The target is nucleoside 2-deoxyribosyltransferase from an Anaerolineae bacterium. Its binding site is a largely hydrophobic, aromatic-rich surface formed by helices and their neighboring loops.

Target sequence: MSTYPQVVLFGSISGGWRERAVIPVLERLGVTYFNPASGGDWTPEMGRREGEAMAHAETILMVFTNDLPSFTGLAETGWAALGAVERGQLFILCLPSENFRANTPWYLRWSGYVQRITRLFNHYAKSSRLLVREHAAKFTHPNIHVVDSLEEAVTLLRQRYAVAQS

Starting design, a 75-residue minibinder with three helices: DDFPEKIRKRVGSIYNYAKYIAEEAQKYDPDDEATKFVNILAKTVSIAASIIAPIADSDDDDSAEIAKYLLSFIR

Folding the sequences together gives this model.
């Protein structure tokens, strides 16, 4: 009998949100999870593994942090939400409302050109996050949740999985 | 030498991924808000990659470092 993880932990690769806040909660609740490895360039095989885990999960958790803009992750949210509606999965999107701005690294500050592109990419990041929030909220499906904080996302996980105590 | 080539391959991978996302979205109703949403964000990834590509085409370590930094916005 094949057993797939109950929750997939997608989103930002940085910020330590999985280890700090989510995994301890899931382990306490006895809930299995998929923590995708992220150490190199995207390959089709990595995409298949992640897609298979996502397709069989009960819950898709997608968390964005203000460490990195994650343009590709933001593009994936619409696709993941469509899949969750189609498959009847719980979809939780944690997208902080705080403005985050990347600063040009000290070793590249000599380049005014790089600083101008940094400002443009910060604008794209802000606009993309607003776009994701606006359009994700238009999914009037009961399984789609958009939250501003990791604490709210964890609350939804507790609500979904806290049945063992009753 | 290997470093600039590695960065150029990474830019190519991003173009392919953005194209893949856009193609997957086309399997849904084009008037659906989610389809429009995915396509707009896939275009943003493509535009960002097109800004990085000429920088990554340079065969020097400074340009490759700049491209590597800018790619951090995409992942």
């Amino acid at each position: 009998m094949s057993t797939y993880p109950q929750v997939v932990l997608f989103g930002s690769i940085s910020g330590g949100w999985r280890e700090r806040a989510v995994i301890p909660v899931l382990e306490r609740l006895g809930v299995t999870y998929f923590n995708p490895a992220s150490g190199g360039d995207w390959t089709p095989e990595m995409g298949r593994r992640e897609g298979e885990a996502m397709a069989h999960a009960e819950t898709i958790l997608m968390v964005f942090t203000n460490d990195l803009p994650s343009f590709t992750g933001l593009a994936e949210t619409g696709w993941a939400a469509l899949g969750a509606v189609e498959r009847g999965q719980l979809f939780i999107l944690c997208l902080p409302s705080e403005n985050f701005r990347a600063n040009t690294p000290w070793y590249l500050r000599w380049s005014g050109y790089v600083q101008r592109i940094t400002r443009l990419f910060n604008h794209y990041a802000k606009s993309s996050r607003l776009l994701v929030r606006e359009h994700a909220a238009k999914f009037t499906h009961p399984n789609i949740h958009v939250v501003d904080s990791l604490e709210e996302a964890v609350t939804l996980l507790r609500q979904r999985y806290a049945v063992a105590q009753s | 030498d290997d470093f600039p080539e590695k960065i150029r391959k990474r830019v190519g991978s991003i173009y392919n991924y953005a194209k893949y996302i856009a193609e997957e979205a086309q399997k849904y109703d084009p008037d659906d808000e989610a389809t429009k949403f995915v396509n707009i964000l896939a275009k943003t990834v493509s535009i960002a990659a097109s800004i990085i590509a000429p920088i990554a085409d340079s065969d020097d370590d400074d340009s490759a470092e700049i491209a590597k930094y800018l790619l951090s916005f995409i992942r």

Binder helix 1 runs past target D41, W42, E76 and W79. Helix 2 lies across target A75, F121, Y124 and L131, and helix 3 reaches from target L108 and V114 to the stretch from P69 to T72. All structures and binding outcomes here are predicted, not measured. Each mutant is made from, and compared with, the baseline, meaning the best design so far.

## Mutant 1: E33D+A48L

Binder E33, in a loop, grazes target H135 and K138, while A48 in helix 2 sits against target F71 and F121. Swap in E33D+A48L and the design ends up a far weaker predicted binder. D33 forms a salt bridge with target K138, but L48 keeps only F121. Leucine may be too bulky here, though the pairing leaves the blame uncertain.

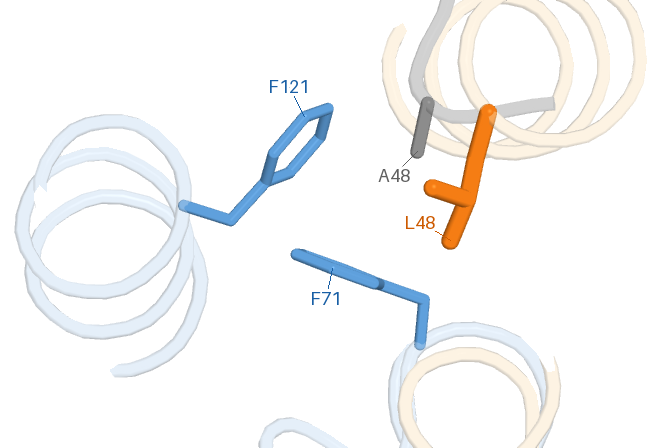
A48L beside target F71 and F121, with the old side chain gray, the new one orange and target residues blue. Only one of the repeated predictions is pictured each time, with dashes for its possible hydrogen bonds; only those that persist from model to model count as bonds in the text.

## Mutant 2: A34Q+E65K

Binder loop residue A34 touches target L82, and E65 in helix 3 brushes target Y107. The binding outlook is likely positive, and both substitutions enter the baseline. Q34 keeps L82 and extends to target H135 and F139, while K65 only skims target L108. Glutamine's longer reach may help, but so may the charge reversal.

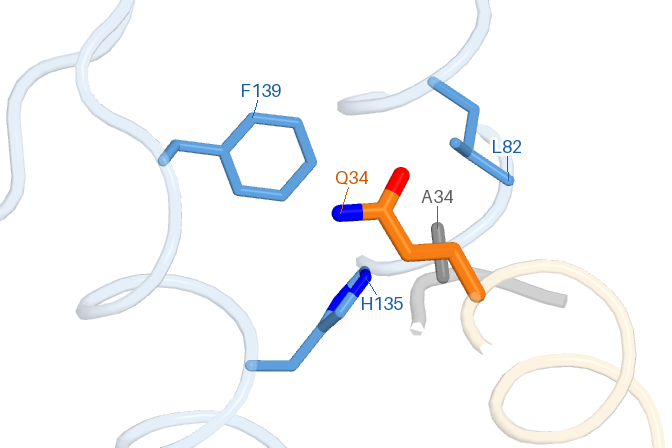
A34Q with target L82, H135 and F139.

## Mutant 3: F73I+R75H

Binder F73, in helix 3, nestles among target P69, F71, F100, A102 and F121, making backbone hydrogen bonds with S70 and F71. The binder's terminal R75 bonds to target G40 and S70. The predicted affinity of this variant comes out far behind the baseline. I73 loses target F71, F100 and A102, and H75 trades target G40 for I13. Loss of the aromatic packing is a plausible cause.

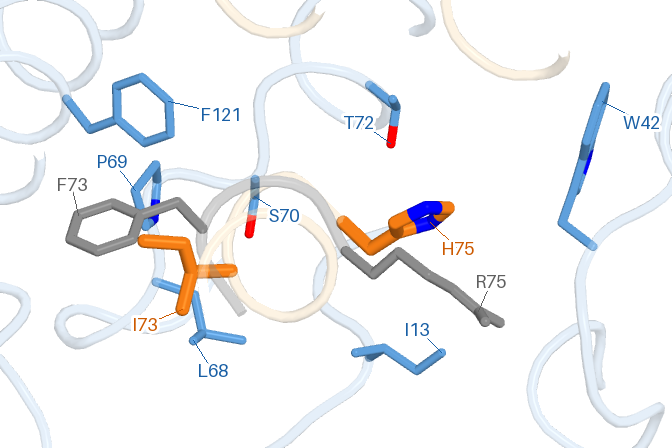
F73I+R75H with target I13, L68, P69, S70 and F121.

## Mutant 4: L41F

Binder L41, in helix 2, rests against target A75, S128 and L131. Introduced into the binder, L41F gives a computed affinity that is severely compromised. The ring adds target L74 and V132, yet binder T44 and I47 both come away from target Y124. The extra bulk probably shifts the helix.

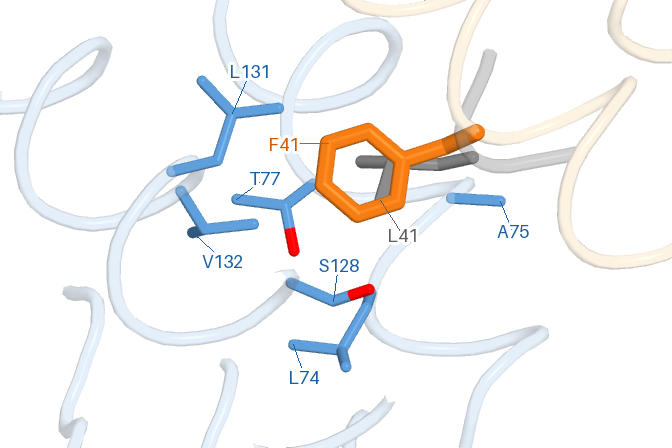
L41F with target L74, A75, S128, L131 and V132.

## Mutant 5: I14T+L41Y

Binder I14, in helix 1, scarcely reaches target T72, and L41 meets target A75, S128 and L131. Swap in this pair and predicted binding ends up much weaker. T14 has no stable contact, Y41 gains target L74 and V132 but drops L131, and binder I47 and I52 lose their partners. Crowding by a ring at position 41 could again be enough to explain the loss.

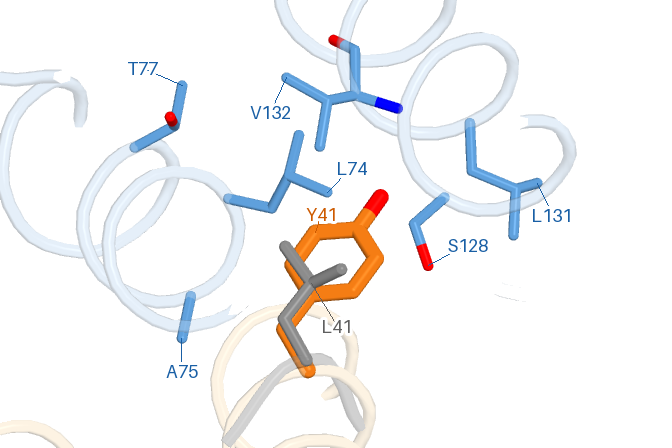
L41Y with target L74, A75, S128, L131 and V132.

## Mutant 6: F73M

Methionine replaces the binder ring lodged among target P69, F71, F100, A102 and F121. The predicted binding outlook is strongly negative. M73 keeps P69 and F121 and finds target T118, but loses the rest, along with the backbone bond to F71. As a lone substitution, it suggests that a flexible hydrophobic chain cannot stand in for the flat ring.

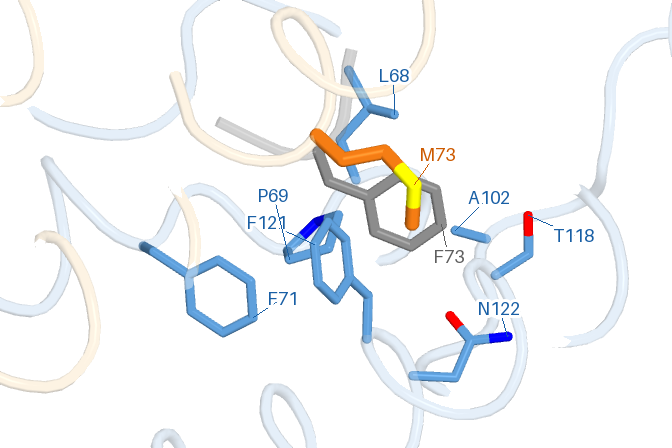
F73M with target P69, F71, A102, T118 and F121.

## Mutant 7: L41H+A48L

Both positions lie on binder helix 2, with L41 facing target A75, S128 and L131, and A48 facing target F71 and F121. Set against the baseline, the variant's modelled affinity comes out behind. H41 hydrogen-bonds to S128 but leaves L131, L48 again loses F71, and binder I51 parts from target I117 and F121. The new polar bond apparently does not repay the lost packing.

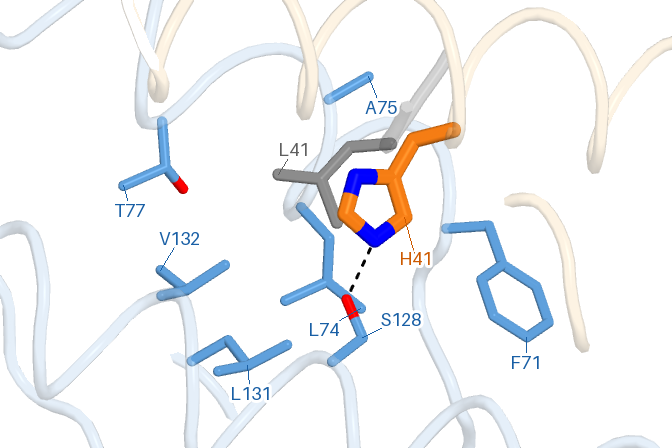
L41H with target L74, A75, S128 and L131.

## Mutant 8: L41I

The binder leucine against target A75, S128 and L131 becomes its beta-branched isomer. L41I gives a predicted affinity that is sharply reduced. I41 touches target L74 in place of L131, and binder F73 loses target F100. Since size and hydrophobicity hardly change, the position seems to select for leucine's shape.

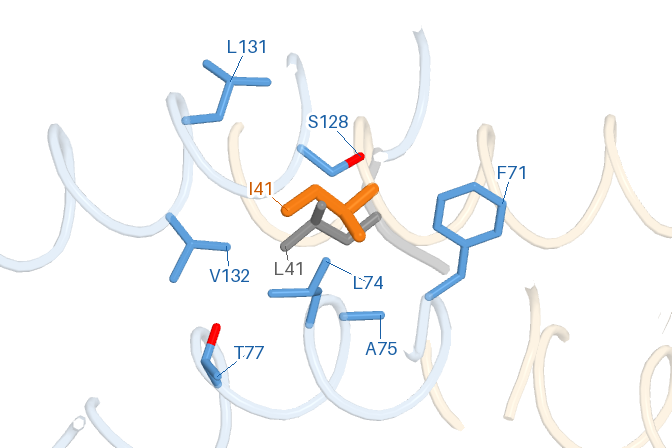
L41I with target L74, A75, S128 and L131.

## Mutant 9: I14A

Binder I14 makes only glancing contact with target T72. Swap in I14A and the design ends up a stronger predicted binder, becoming the baseline. A14 has no lasting target contact. Elsewhere, binder L41 gains target V132 and binder I21 loses target A75. A smaller side chain may let the helices settle, but the contacts offer no clear explanation.

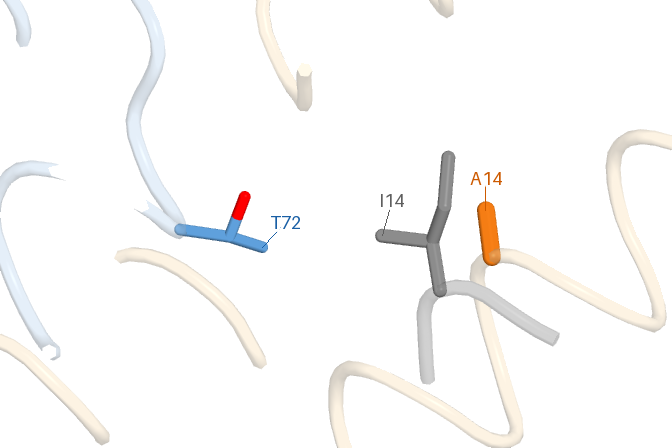
I14A with target T72.

## Mutant 10: F73Y+R75K

In this baseline, binder F73 contacts target P69, F71, A102 and F121, while R75 touches target I13 and bonds to S70. The binding outlook is likely negative. K75 preserves the arginine's contacts. Y73 gains target F100 and a hydrogen bond to N122, but gives up A102 and its backbone bond to S70. Accommodating the hydroxyl may displace the residue, although the lysine could also contribute.

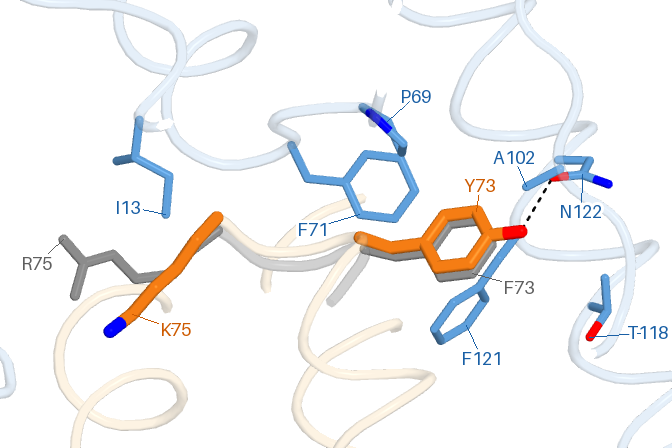
F73Y+R75K with target I13, P69, F71, F121 and N122.

## Mutant 11: F73M

Methionine again replaces the binder ring that touches target P69, F71, A102 and F121, now with A14 present. The variant's expected affinity comes out far behind the baseline. As before, M73 picks up target T118 and loses F71 and A102, so the apparent need for the ring holds in both backgrounds.

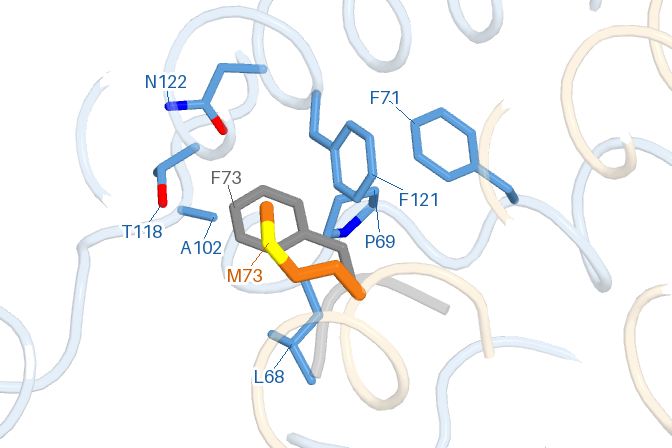
F73M among target P69, F71, A102, T118 and F121.

## Mutant 12: S13N

Binder S13, in helix 1, lies against target D41 and hydrogen-bonds to the backbone of W42. Introduced into the binder, S13N lowers the predicted affinity. N13 keeps the bond but moves its packing from D41 to W42, while binder Y20 shifts from target W42 to W79. The larger side chain may disturb how helix 1 is seated.

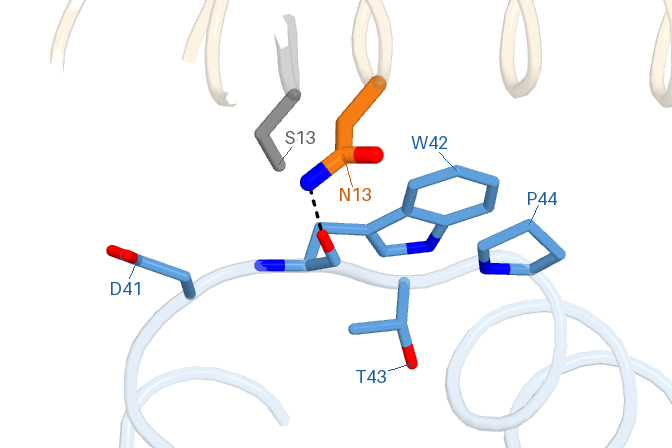
S13N with target D41, W42, T43 and P44.

## Mutant 13: I52V

Binder I52, in helix 2, leans on target F121. Swap in valine and modelled binding ends up weaker. V52 still reaches F121, and binder I21 exchanges target E76 for A75. The contacts do not settle the cause, though a side chain one carbon smaller probably covers the ring less fully.

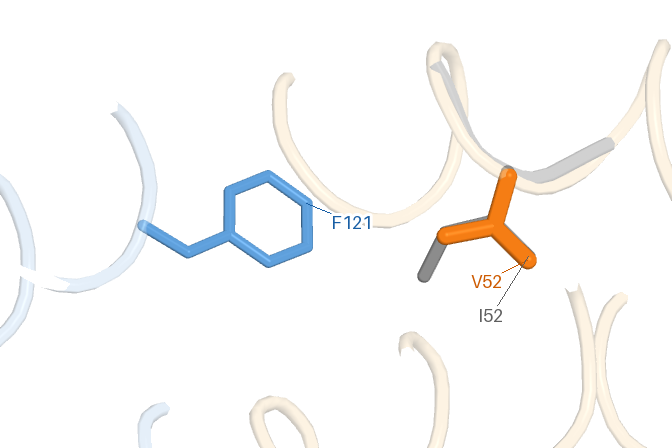
I52V with target F121.

## Mutant 14: E24Q+I47K

Binder E24 in helix 1 rests on target W79, and I47 in helix 2 on target Y124. The binding outlook is likely positive, and the pair joins the baseline. Both new residues keep the same partners, so the contacts leave the gain unexplained. A neutral amide may suit tryptophan better than a carboxylate does, and lysine can lay its chain along a tyrosine ring, but neither substitution is tested alone.

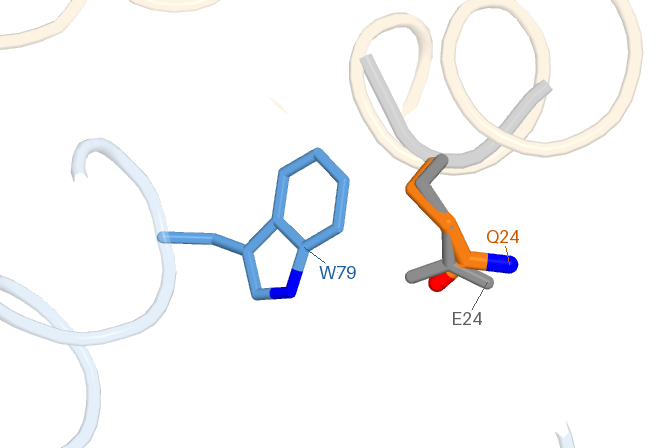
E24Q with target W79.

## Mutant 15: A42G+F73W

Binder A42, in helix 2, lightly touches target A75, and F73 occupies its pocket among target P69, F71, F100, A102 and F121. The variant's computed affinity comes out behind the baseline. G42 still grazes A75. W73 adds target L68 and N122 but, like tyrosine, loses the backbone bond to S70. The larger ring may displace the backbone, and glycine may destabilize its helix.

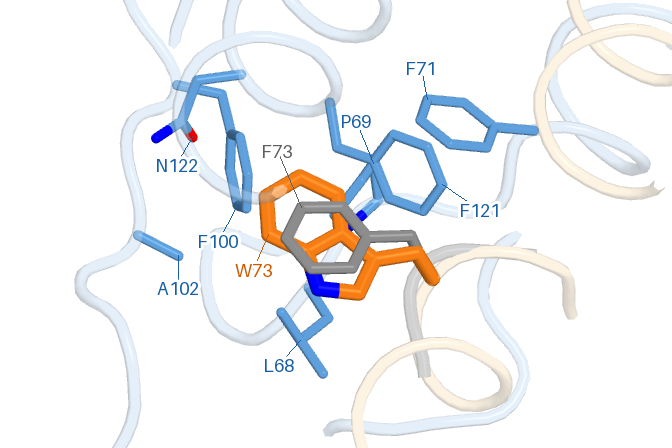
F73W with target L68, P69, F71, F100, F121 and N122.

## Mutant 16: I74E

Binder I74, at the end of helix 3, hydrogen-bonds through its backbone to target F71 and T72. I74E gives a predicted affinity that is badly compromised. Those bonds survive, but binder F73 loses target F100 and binder R75 loses target G40. A charge may be poorly tolerated beside this hydrophobic patch, or isoleucine may support the binder's own fold.

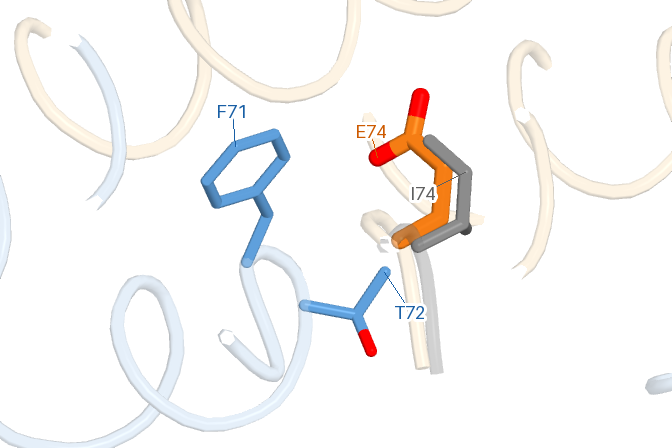
I74E with target F71 and T72.

## Mutant 17: L41F+Y69M

Binder L41 contacts target A75, S128, L131 and V132. Y69, in binder helix 3, lies against target P105, L108 and V114 and hydrogen-bonds to T118. Swap in both and the design ends up a far weaker predicted binder. The complex cannot be modelled reliably, so the new contacts are unknown. L41F was already costly alone, which leaves the effect of Y69M unresolved.

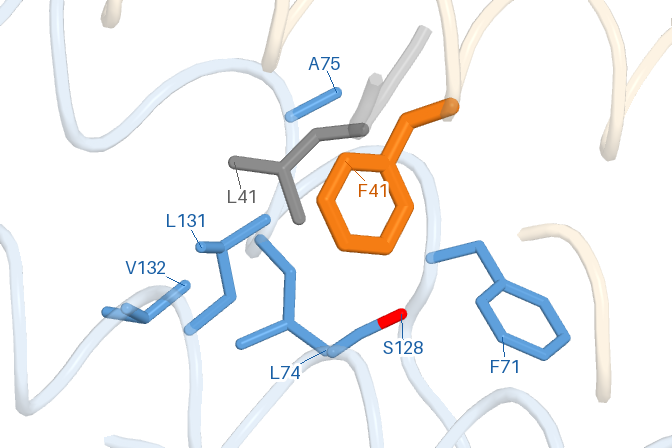
L41F with target F71, L74, A75, S128, L131 and V132.

## The resulting design

The best design is mutant 14, which carries I14A+E24Q+A34Q+I47K+E65K. It is predicted to bind far better than the starting design, and its interface is modelled with confidence.

Final sequence: DDFPEKIRKRVGSAYNYAKYIAEQAQKYDPDDEQTKFVNILAKTVSKAASIIAPIADSDDDDSAKIAKYLLSFIR

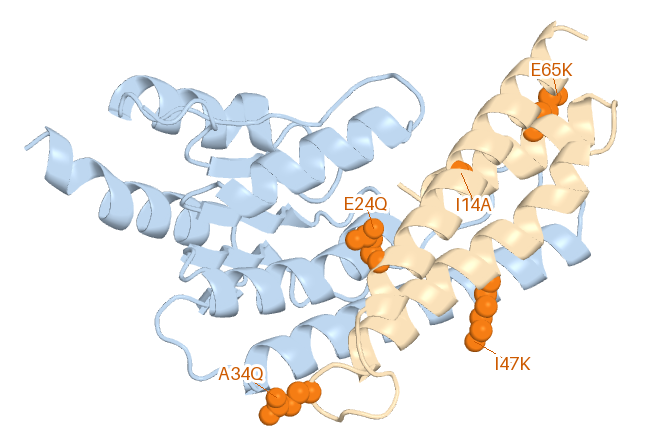
The final complex, with the target pale blue, the binder pale orange and side chains that differ from the start as orange spheres.

## What this target wants

The predictions favor keeping two binder anchors. Position 41 wants leucine against target A75, S128, L131 and V132, where even isoleucine fares poorly. Position 73 wants phenylalanine, which combines packing among target P69, F71, A102 and F121 with backbone bonds to both S70 and F71. Every replacement tried there loses one of those bonds.

Around these anchors, the models prefer binder serine at 13 and isoleucine at 52 and 74. Keeping binder A48 and Y69 is prudent, although they change only in paired mutants. The predicted gains come from lightly engaged binder positions: alanine at 14, glutamine at 34 together with lysine at 65, and glutamine at 24 together with lysine at 47.

The predictions argue against rings at binder position 41, nonaromatic side chains or larger rings at 73, and glutamate at 74. Extra contacts at an anchor are a poor guide, since they can come with lost packing or backbone bonds nearby.